# Mutating a nanobody against a DUF1508 domain-containing protein

Target, a DUF1508 domain-containing protein: MSGWFELKQYGSGAFRFLLKSRDAQTMLQSDRYPCRDSAEAAIALFRTHCASANHYEKKIAPGGKSYFNLKAGKEVILVSHLYDSEPTRESAIEAIMQAGTSERVELLSV

Starting nanobody, numbered sequentially along the chain: QVQLVESGGGLVQAEGSLRLSCLVSGDVDFNGRPGWYRQAPGKQREFVARIILGGFIDYADSVRGRFTISKDNSKKTLYLQMGSLQPEDTAVYYCRLRTPLSYWGQGTQVTVSS

Structure prediction before any mutation:
């Protein structure tokens, strides 16, 4: 068991997905989507693209911290949070590539 | 330095149209999550429209069907086409770009007269 997705309903009725490690740590968090269907579509899009290292665009933010974009062609489909170092970002990408193919999606209860 | 500069505001009659532009410059990833917000005098800043990752678009209910958000990645420019304008649309309109960091423009005044 490599990980799973959680759908979290936000206070305004919006949704986001989280990718969880098998230790239940949050590996990444999506943007908010206006409804459950769009968040589920975003999971499917993420799942189809997350396993190829060449889909990850590695970036340095102003201020020098590391992050990445996940891309489907020219489209950015996820922007990561800031990592403290490039090695930490690289380790996170490797773990995400493995966990992100999971077919398991759970709806978080209120 | 990252700069977001809005333009296209002004005075317009009710039922009129305006097109706002936001030019993004500097060392920043324009592929982020651009959006428009507005603030009327004495009110809190409110969401208007945004482009969400994966190509989804979200509008506030008050503008849905009247406003259209779009972007041009090659020009690093965000647009808001505003149609069927009403006096309650009067506000300062701000563009926002969300990367891992959040950037705001200076705002452009839109005034809709009856």
């Amino acid at each position: 068991m490599s990980g799973w997705f959680e759908l979290k309903q936000y206070g305004s009725g919006a949704f986001r997905f989280l990718l969880k490690s098998r230790d239940a740590q949050t590996m990444l968090q999506s943007d908010r989507y206006p409804c459950r269907d769009s968040a589920e579509a975003a999971i499917a899009l993420f799942r189809t693209h997350c396993a190829s290292a060449n889909h990850y665009e590695k970036k340095i933010a102003p201020g020098g911290k590391s992050y990445f974009n996940l891309k489907a062609g020219k489209e950015v489909i996820l922007v990561s949070h800031l990592y403290d170092s490039e090695p930490t970002r690289e380790s996170a990408i490797e773990a995400i590539m493995q966990a992100g193919t999971s077919e398991r999606v759970e709806l978080l209860s209120v | 330095q990252v700069q977001l500069v809005e333009s296209g505001g002004g005075l317009v009659q009710a039922e009129g149209s305006l097109r706002l532009s936001c030019l993004v410059s500097g060392d920043v990833d324009f592929n982020g999550r651009p959006g428009w917000y507005r603030q009327a005098p004495g009110k809190q800043r409110e969401f208007v429209a945004r482009i969400i990752l994966g190509g989804f678009i979200d509008y506030a209910d008050s503008v849905r069907g009247r406003f259209t958000i779009s972007k041009d990645n090659s020009k690093k420019t965000l647009y808001l086409q505003m149609g069927s304008l009403q006096p309650e649309d009067t506000a300062v309109y701000y563009c926002r770009l969300r990367t891992p960091l959040s950037y705001w423009g200076q705002g452009t005044q839109v005034t809709v007269s009856s």

Every structure and binding effect described here is a computed prediction, not a measurement.

## I52V/P100G

In the binder, Ile52 of CDR2 rests on target Tyr33, and Pro100 of CDR3 lies against target Tyr67, Val79 and Leu82. Does I52V/P100G compromise binding?

Prediction: Yes, binding is compromised, and the starting sequence remains the working design. The mutant cannot be placed reliably on the target. Both mutations remove nonpolar surface and glycine may loosen the loop, so either could be responsible.

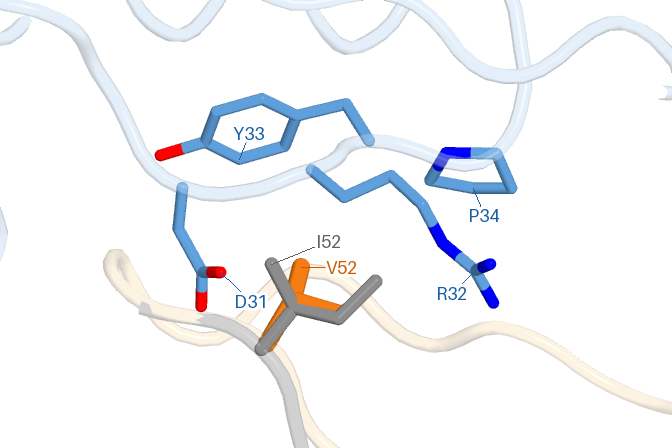
I52V beside target Asp31, Arg32, Tyr33 and Pro34, with the old side chain gray, the new one orange and target residues blue. The close-ups each come from a single predicted structure, whose polar contacts are dashed; some don't hold up in repeat predictions, and the text doesn't count them.

## F56P/T99V

Binder Phe56 in CDR2 contacts target Tyr33, Ser38 and Ala41, while Thr99 in CDR3 only grazes target Val79. Does F56P/T99V make the binder stickier?

Prediction: No, it is about equally sticky, and neither mutation is kept. Pro56 meets target Pro34 and Ser38, Val99 reaches target Tyr67, and binder Arg50 hydrogen-bonds to the backbone of target Arg32. These gains may offset the lost aromatic ring.

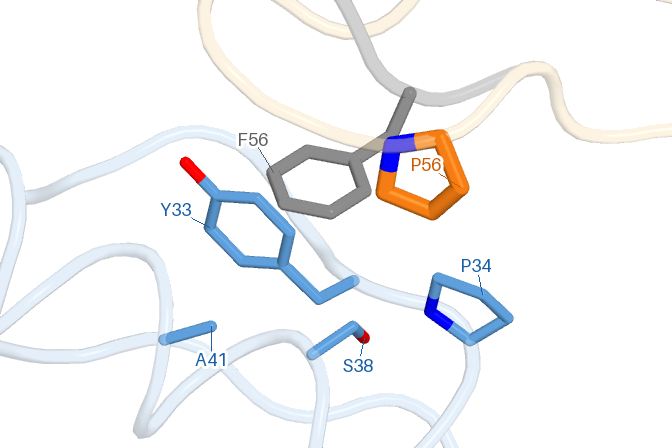
F56P with target Tyr33, Pro34, Ser38 and Ala41.

## R33L/G54S

Binder Arg33 in CDR1 forms a salt bridge with target Asp31, and Gly54 in CDR2 skims target Leu45, Val76 and Ile77. Suppose R33L/G54S were introduced. What would happen to binding?

Prediction: It would probably weaken, so the working design stands. No dependable binding geometry emerges. Leucine cannot form the salt bridge, and serine brings a hydroxyl to a greasy patch; either may hurt.

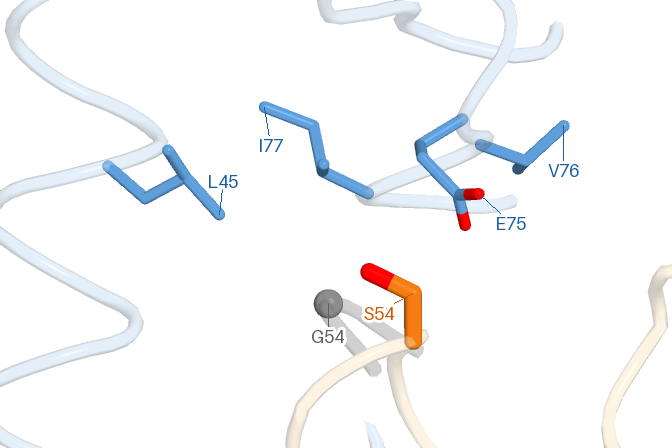
G54S laid onto the earlier design's pose, with target Leu45, Glu75, Val76 and Ile77.

## N31D/R33H

In CDR1, binder Asn31 leans on target Val76, and Arg33 pairs with target Asp31. Does N31D/R33H weaken or strengthen the association?

Prediction: It weakens it, and both mutations are dropped. The mutant's position is uncertain. Adding an acid while replacing arginine with shorter, mostly neutral histidine makes the loop more negative, which may suit the target's nearby acids poorly.

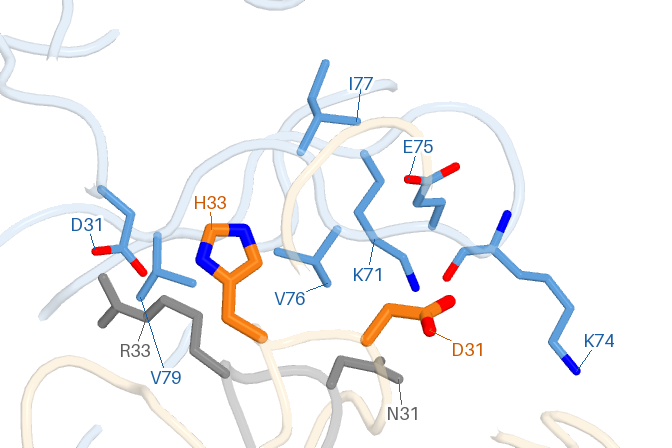
N31D/R33H with target Asp31, Lys71, Lys74, Glu75, Val76, Ile77 and Val79.

## R33D/L53I

Binder Arg33 bridges to target Asp31. Leu53 in CDR2 lies along target Val76, Ile77, Leu78 and Val79 and makes a backbone hydrogen bond to target Tyr33. What would you anticipate from R33D/L53I?

Prediction: A decline in binding, leaving the working design unchanged. The complex has no trustworthy arrangement. An acid at binder position 33 could repel target Asp31, though isoleucine's different branching may also matter.

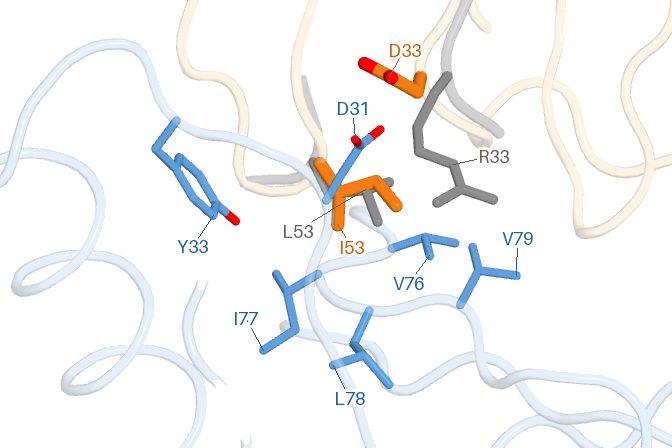
R33D/L53I with target Asp31, Tyr33, Val76, Ile77, Leu78 and Val79.

## P100M

Binder Pro100 sits against target Tyr67, Val79 and Leu82. Is binding compromised by P100M?

Prediction: No, binding is intact but no better, so proline stays. Met100 still touches target Tyr67 and Leu82, suggesting that a flexible nonpolar chain can adapt here. Among other shifts, binder Lys71 gains a salt bridge to target Glu75, while binder Asp29 loses contact with target Lys59.

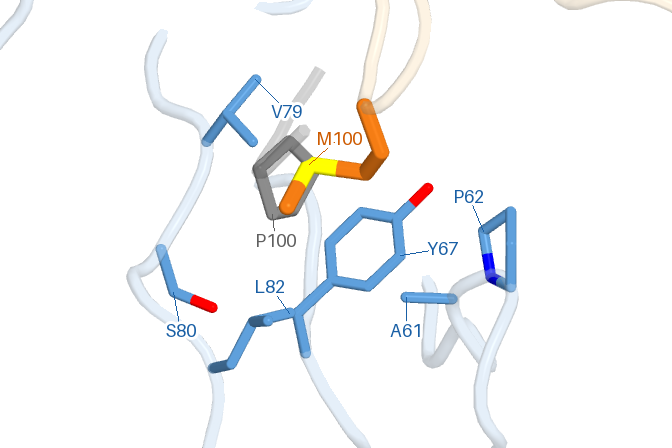
P100M with target Ala61, Pro62, Tyr67, Val79, Ser80 and Leu82.

## P34K/G54L

Binder Pro34 in CDR1 has no persistent target contact, and Gly54 only brushes target Leu45, Val76 and Ile77. Does P34K/G54L make the binder stickier?

Prediction: Yes, stickier, and this mutant becomes the working design. Leu54 nestles against target Ala42, Leu45 and Ile77, although binder Leu53 gives up its Ile77 contact and its hydrogen bond to target Tyr33. Filling this hydrophobic patch is a plausible cause. Lys34 makes no lasting contact, but an indirect contribution cannot be excluded.

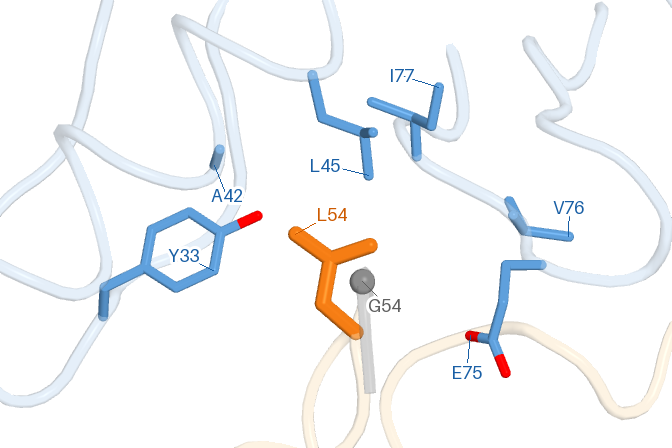
G54L with target Tyr33, Ala42, Leu45, Glu75, Val76 and Ile77.

## D29Y

Binder Asp29 in CDR1 touches target Lys59 and hydrogen-bonds to target Asn69, close to the like charge of target Glu57. Suppose D29Y were introduced. How would binding respond?

Prediction: It would probably weaken, so Asp29 is retained. The mutant finds no convincing placement. A bulky ring may fit this polar site too poorly to profit from removing the repulsion.

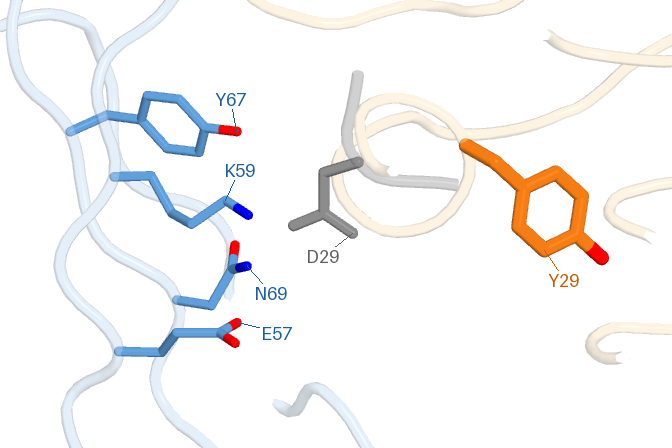
D29Y laid onto the earlier design's pose, with target Glu57, Lys59, Tyr67 and Asn69.

## D29I

Binder Asp29 still lies among target Glu57, Lys59 and Asn69. Does D29I weaken or strengthen the association?

Prediction: It weakens it, and is set aside. Ile29 makes only glancing contact with those residues and target Tyr67, though binder Leu53 regains target Ile77. The lost hydrogen bond to Asn69 likely matters, since isoleucine's side chain cannot replace it.

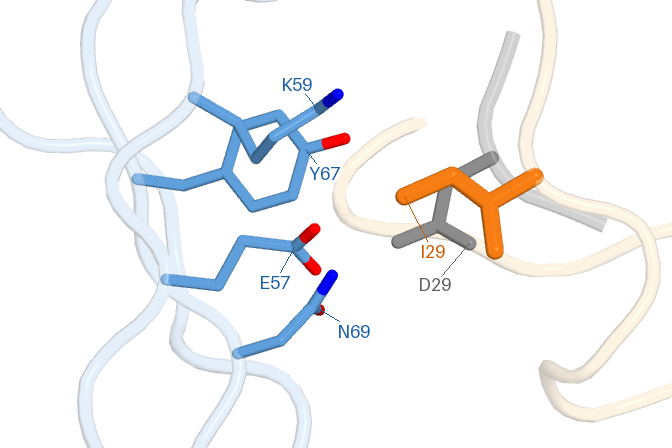
D29I with target Glu57, Lys59, Tyr67 and Asn69.

## D29F/L54F

Binder Asp29 hydrogen-bonds to target Asn69, and Leu54 covers target Ala42, Leu45 and Ile77. If you tried D29F/L54F, what would you expect?

Prediction: A steep decline in binding, so neither is adopted. No reliable complex is modelled. Phe29 probably shares the drawbacks of tyrosine and isoleucine, and Phe54 may crowd its patch, but their effects cannot be separated.

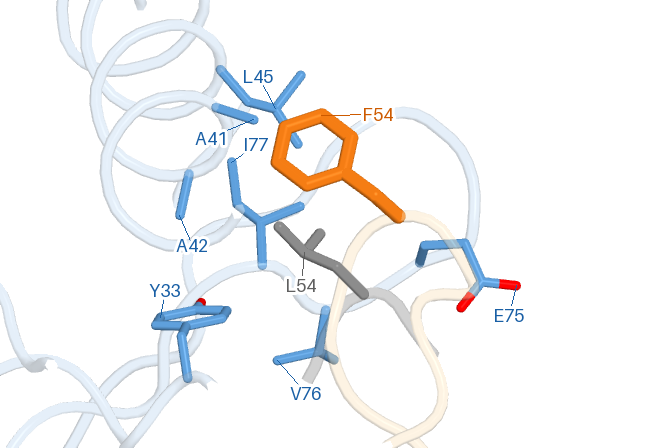
L54F with target Tyr33, Ala41, Ala42, Leu45, Glu75, Val76 and Ile77.

## P100L

Binder Pro100 fits against target Tyr67, Val79 and Leu82. Does P100L compromise binding?

Prediction: Yes, severely, and proline stays. The binder's orientation becomes uncertain. Since methionine is tolerated in the starting design, greasiness alone seems insufficient: branched leucine may offer neither proline's compact rigidity nor methionine's pliability.

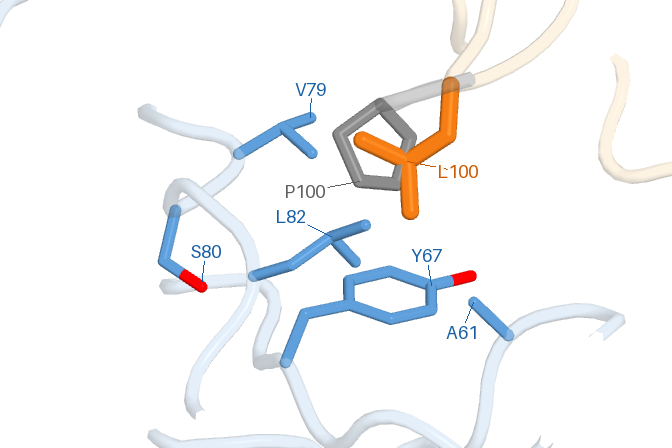
P100L with target Ala61, Tyr67, Val79, Ser80 and Leu82.

## L101M

Binder Leu101 in CDR3 touches target Pro62 and Leu82. Is the binder stickier with L101M?

Prediction: No, about equally sticky, so Leu101 remains. Methionine keeps the Leu82 contact and lets go of Pro62, which suggests that the latter adds little.

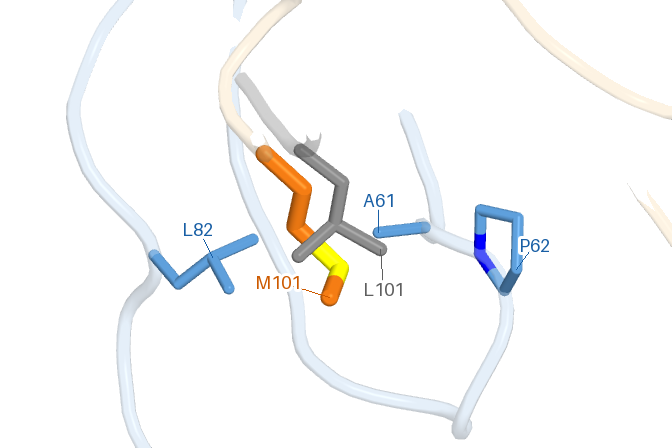
L101M with target Ala61, Pro62 and Leu82.

## R33G/P100D

Binder Arg33 pairs with target Asp31, and Pro100 rests on target Tyr67, Val79 and Leu82. Suppose R33G/P100D were introduced. What would become of binding?

Prediction: It would probably weaken greatly, and the mutant is discarded. It cannot be positioned with any assurance. Removing a salt bridge and putting a charge against a hydrophobic surface could each be costly.

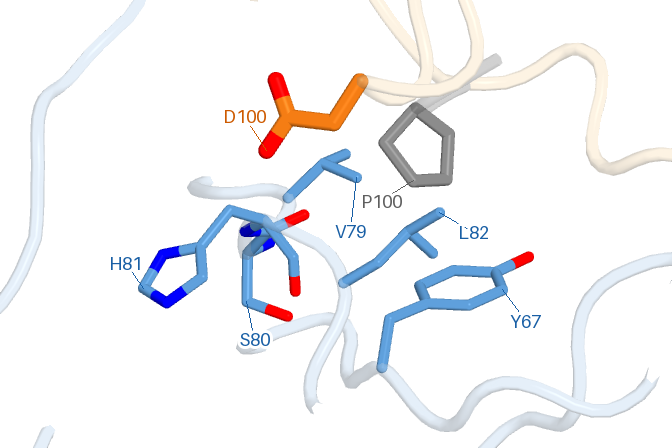
P100D with target Tyr67, Val79, Ser80, His81 and Leu82.

## I52H

Binder Ile52 contacts target Tyr33. Does I52H weaken or strengthen the association?

Prediction: It strengthens it greatly, and joins P34K/G54L in the working design. His52 lies against target Arg32, Tyr33 and Pro34 and hydrogen-bonds to the Arg32 backbone. Binder Leu54 also reaches target Glu75, and binder Asp58 reaches target Pro34. A flat ring with polar nitrogens probably suits this loop by offering both broad contact and a hydrogen bond.

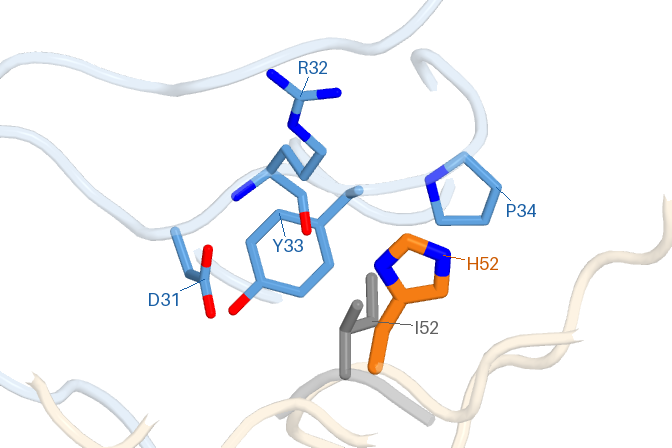
I52H with target Asp31, Arg32, Tyr33 and Pro34.

## D29Q/N31K

Binder Asp29, still near target Glu57, now forms a salt bridge with target Lys59 and hydrogen bonds with Tyr67 and Asn69. Binder Asn31 touches target Val76. What would you anticipate from D29Q/N31K?

Prediction: Essentially no change in binding, and neither is kept. Gln29 touches Tyr67 and preserves the Asn69 hydrogen bond, while Lys31 stays on Val76. Binder His52 switches its hydrogen bond from target Arg32 to target Asp31. Losing the Glu57 repulsion may help balance the lost salt bridge.

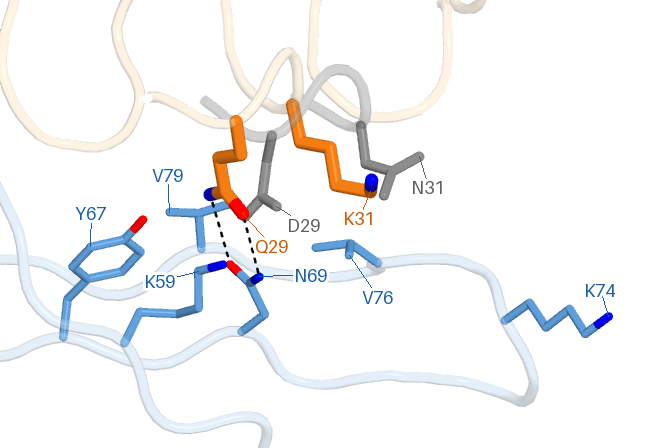
D29Q/N31K with target Lys59, Tyr67, Asn69, Lys74, Val76 and Val79.

## L53T

Binder Leu53 lies against target Leu78 and Val79. Would L53T compromise binding?

Prediction: Yes, badly, so leucine stays. Thr53 instead touches target Val76 and hydrogen-bonds to target Asp31, while binder His52 loses contact with target Tyr33 and Pro34. The new polar bonds apparently cannot repay the lost hydrophobic contact and the disturbed histidine.

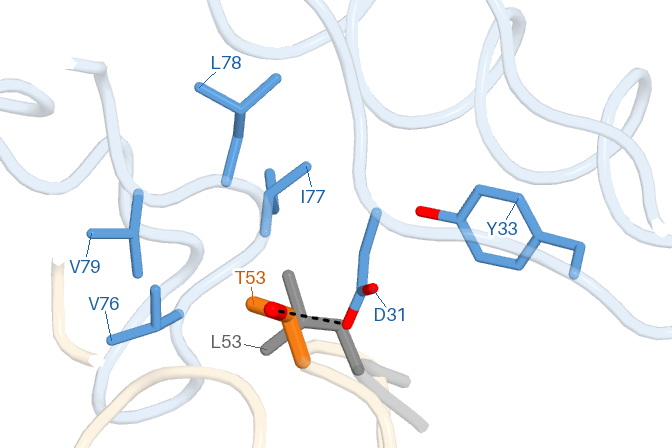
L53T with target Asp31, Tyr33, Val76, Ile77, Leu78 and Val79.

## N31D

Binder Asn31 rests on target Val76. Does N31D on its own make the binder stickier?

Prediction: No, less sticky, and Asn31 is retained. The aspartate still touches Val76 but brings a negative charge near target Glu57. With the shape hardly altered, repulsion is the likely cause.

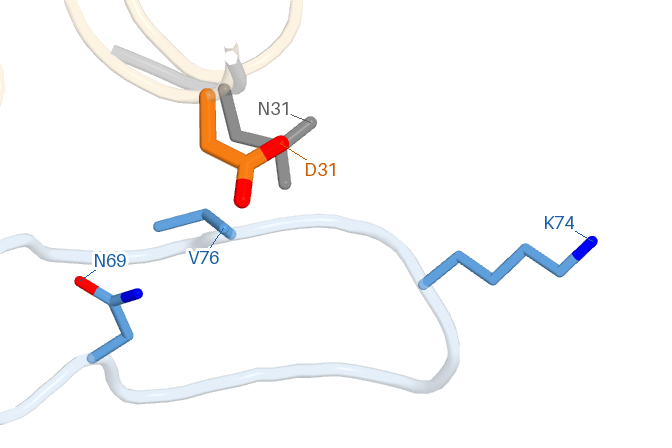
N31D with target Asn69, Lys74 and Val76.

## R33Q/F56M

Binder Arg33 bridges to target Asp31 while also touching the like-charged target Arg32. Binder Phe56 covers target Tyr33, Pro34 and Ser38. Suppose R33Q/F56M were introduced. What would happen?

Prediction: Binding would probably weaken sharply, so both are rejected. Gln33 makes a neutral hydrogen bond to Asp31, and Met56 keeps phenylalanine's partners. That points toward the lost salt bridge, although methionine may also fit less well.

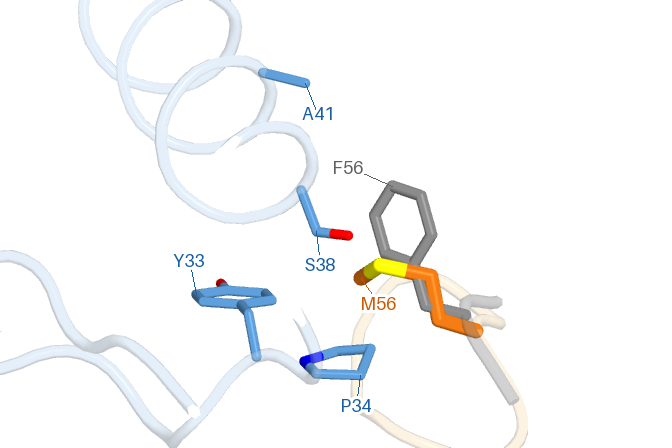
F56M with target Tyr33, Pro34, Ser38 and Ala41.

## F56S

Binder Phe56 spans target Tyr33, Pro34 and Ser38. Does F56S weaken or strengthen the association?

Prediction: It weakens it, and Phe56 stays. Serine reaches only target Pro34, and binder Leu54 loses target Glu75, though Leu53 regains target Ile77. Small, polar serine probably covers too little surface, whereas proline, tolerated earlier alongside T99V, at least supplies a nonpolar ring.

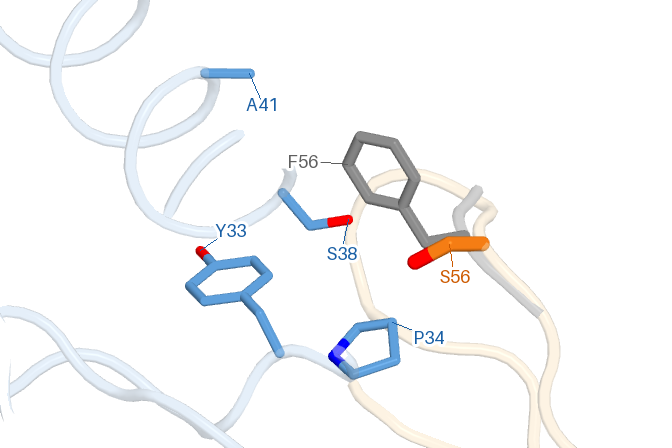
F56S with target Tyr33, Pro34, Ser38 and Ala41.

## The resulting design

The best design overall carries P34K/I52H/G54L. It is predicted to bind far better than the start, with moderate confidence in the modelled interface.

Final nanobody: QVQLVESGGGLVQAEGSLRLSCLVSGDVDFNGRKGWYRQAPGKQREFVARIHLLGFIDYADSVRGRFTISKDNSKKTLYLQMGSLQPEDTAVYYCRLRTPLSYWGQGTQVTVSS

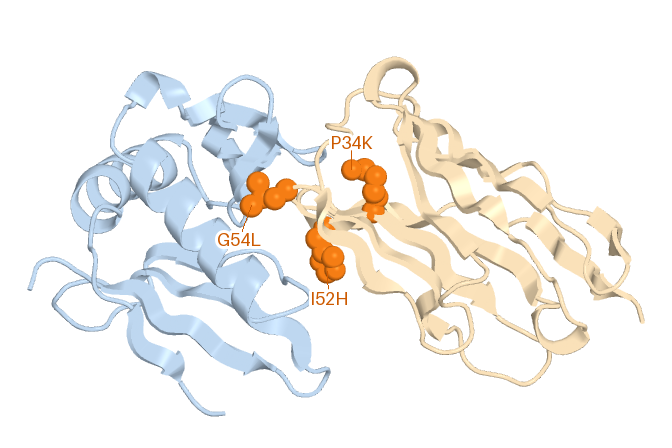
The whole final complex, with the target pale blue, the binder pale orange and side chains that differ from the start as orange spheres.

## What does this target want from a binder?

The predictions favor a CDR2 that combines hydrophobic contact with a well-placed polar ring. Binder His52 against the target's Arg32 to Pro34 loop gives the clearest gain. Beside it, they favor Leu53 on target Leu78 and Val79, Phe56 over target Tyr33 and Pro34, and Leu54 on target Ala42, Leu45 and Ile77, though Leu54 is never tested apart from Lys34.

In CDR1, they favor Arg33 opposite target Asp31: every mutant replacing it fares worse, although each carries a second mutation. Binder position 29 appears to need a hydrogen-bonding partner for target Asn69, such as aspartate or glutamine. In CDR3, Pro100 and Leu101 cover the target surface around Leu82, and methionine is tolerated at either position without gain.

The predictions argue against aromatic or greasy side chains at binder position 29, an acid at 31, small polar residues at 53 or 56, and leucine at 100.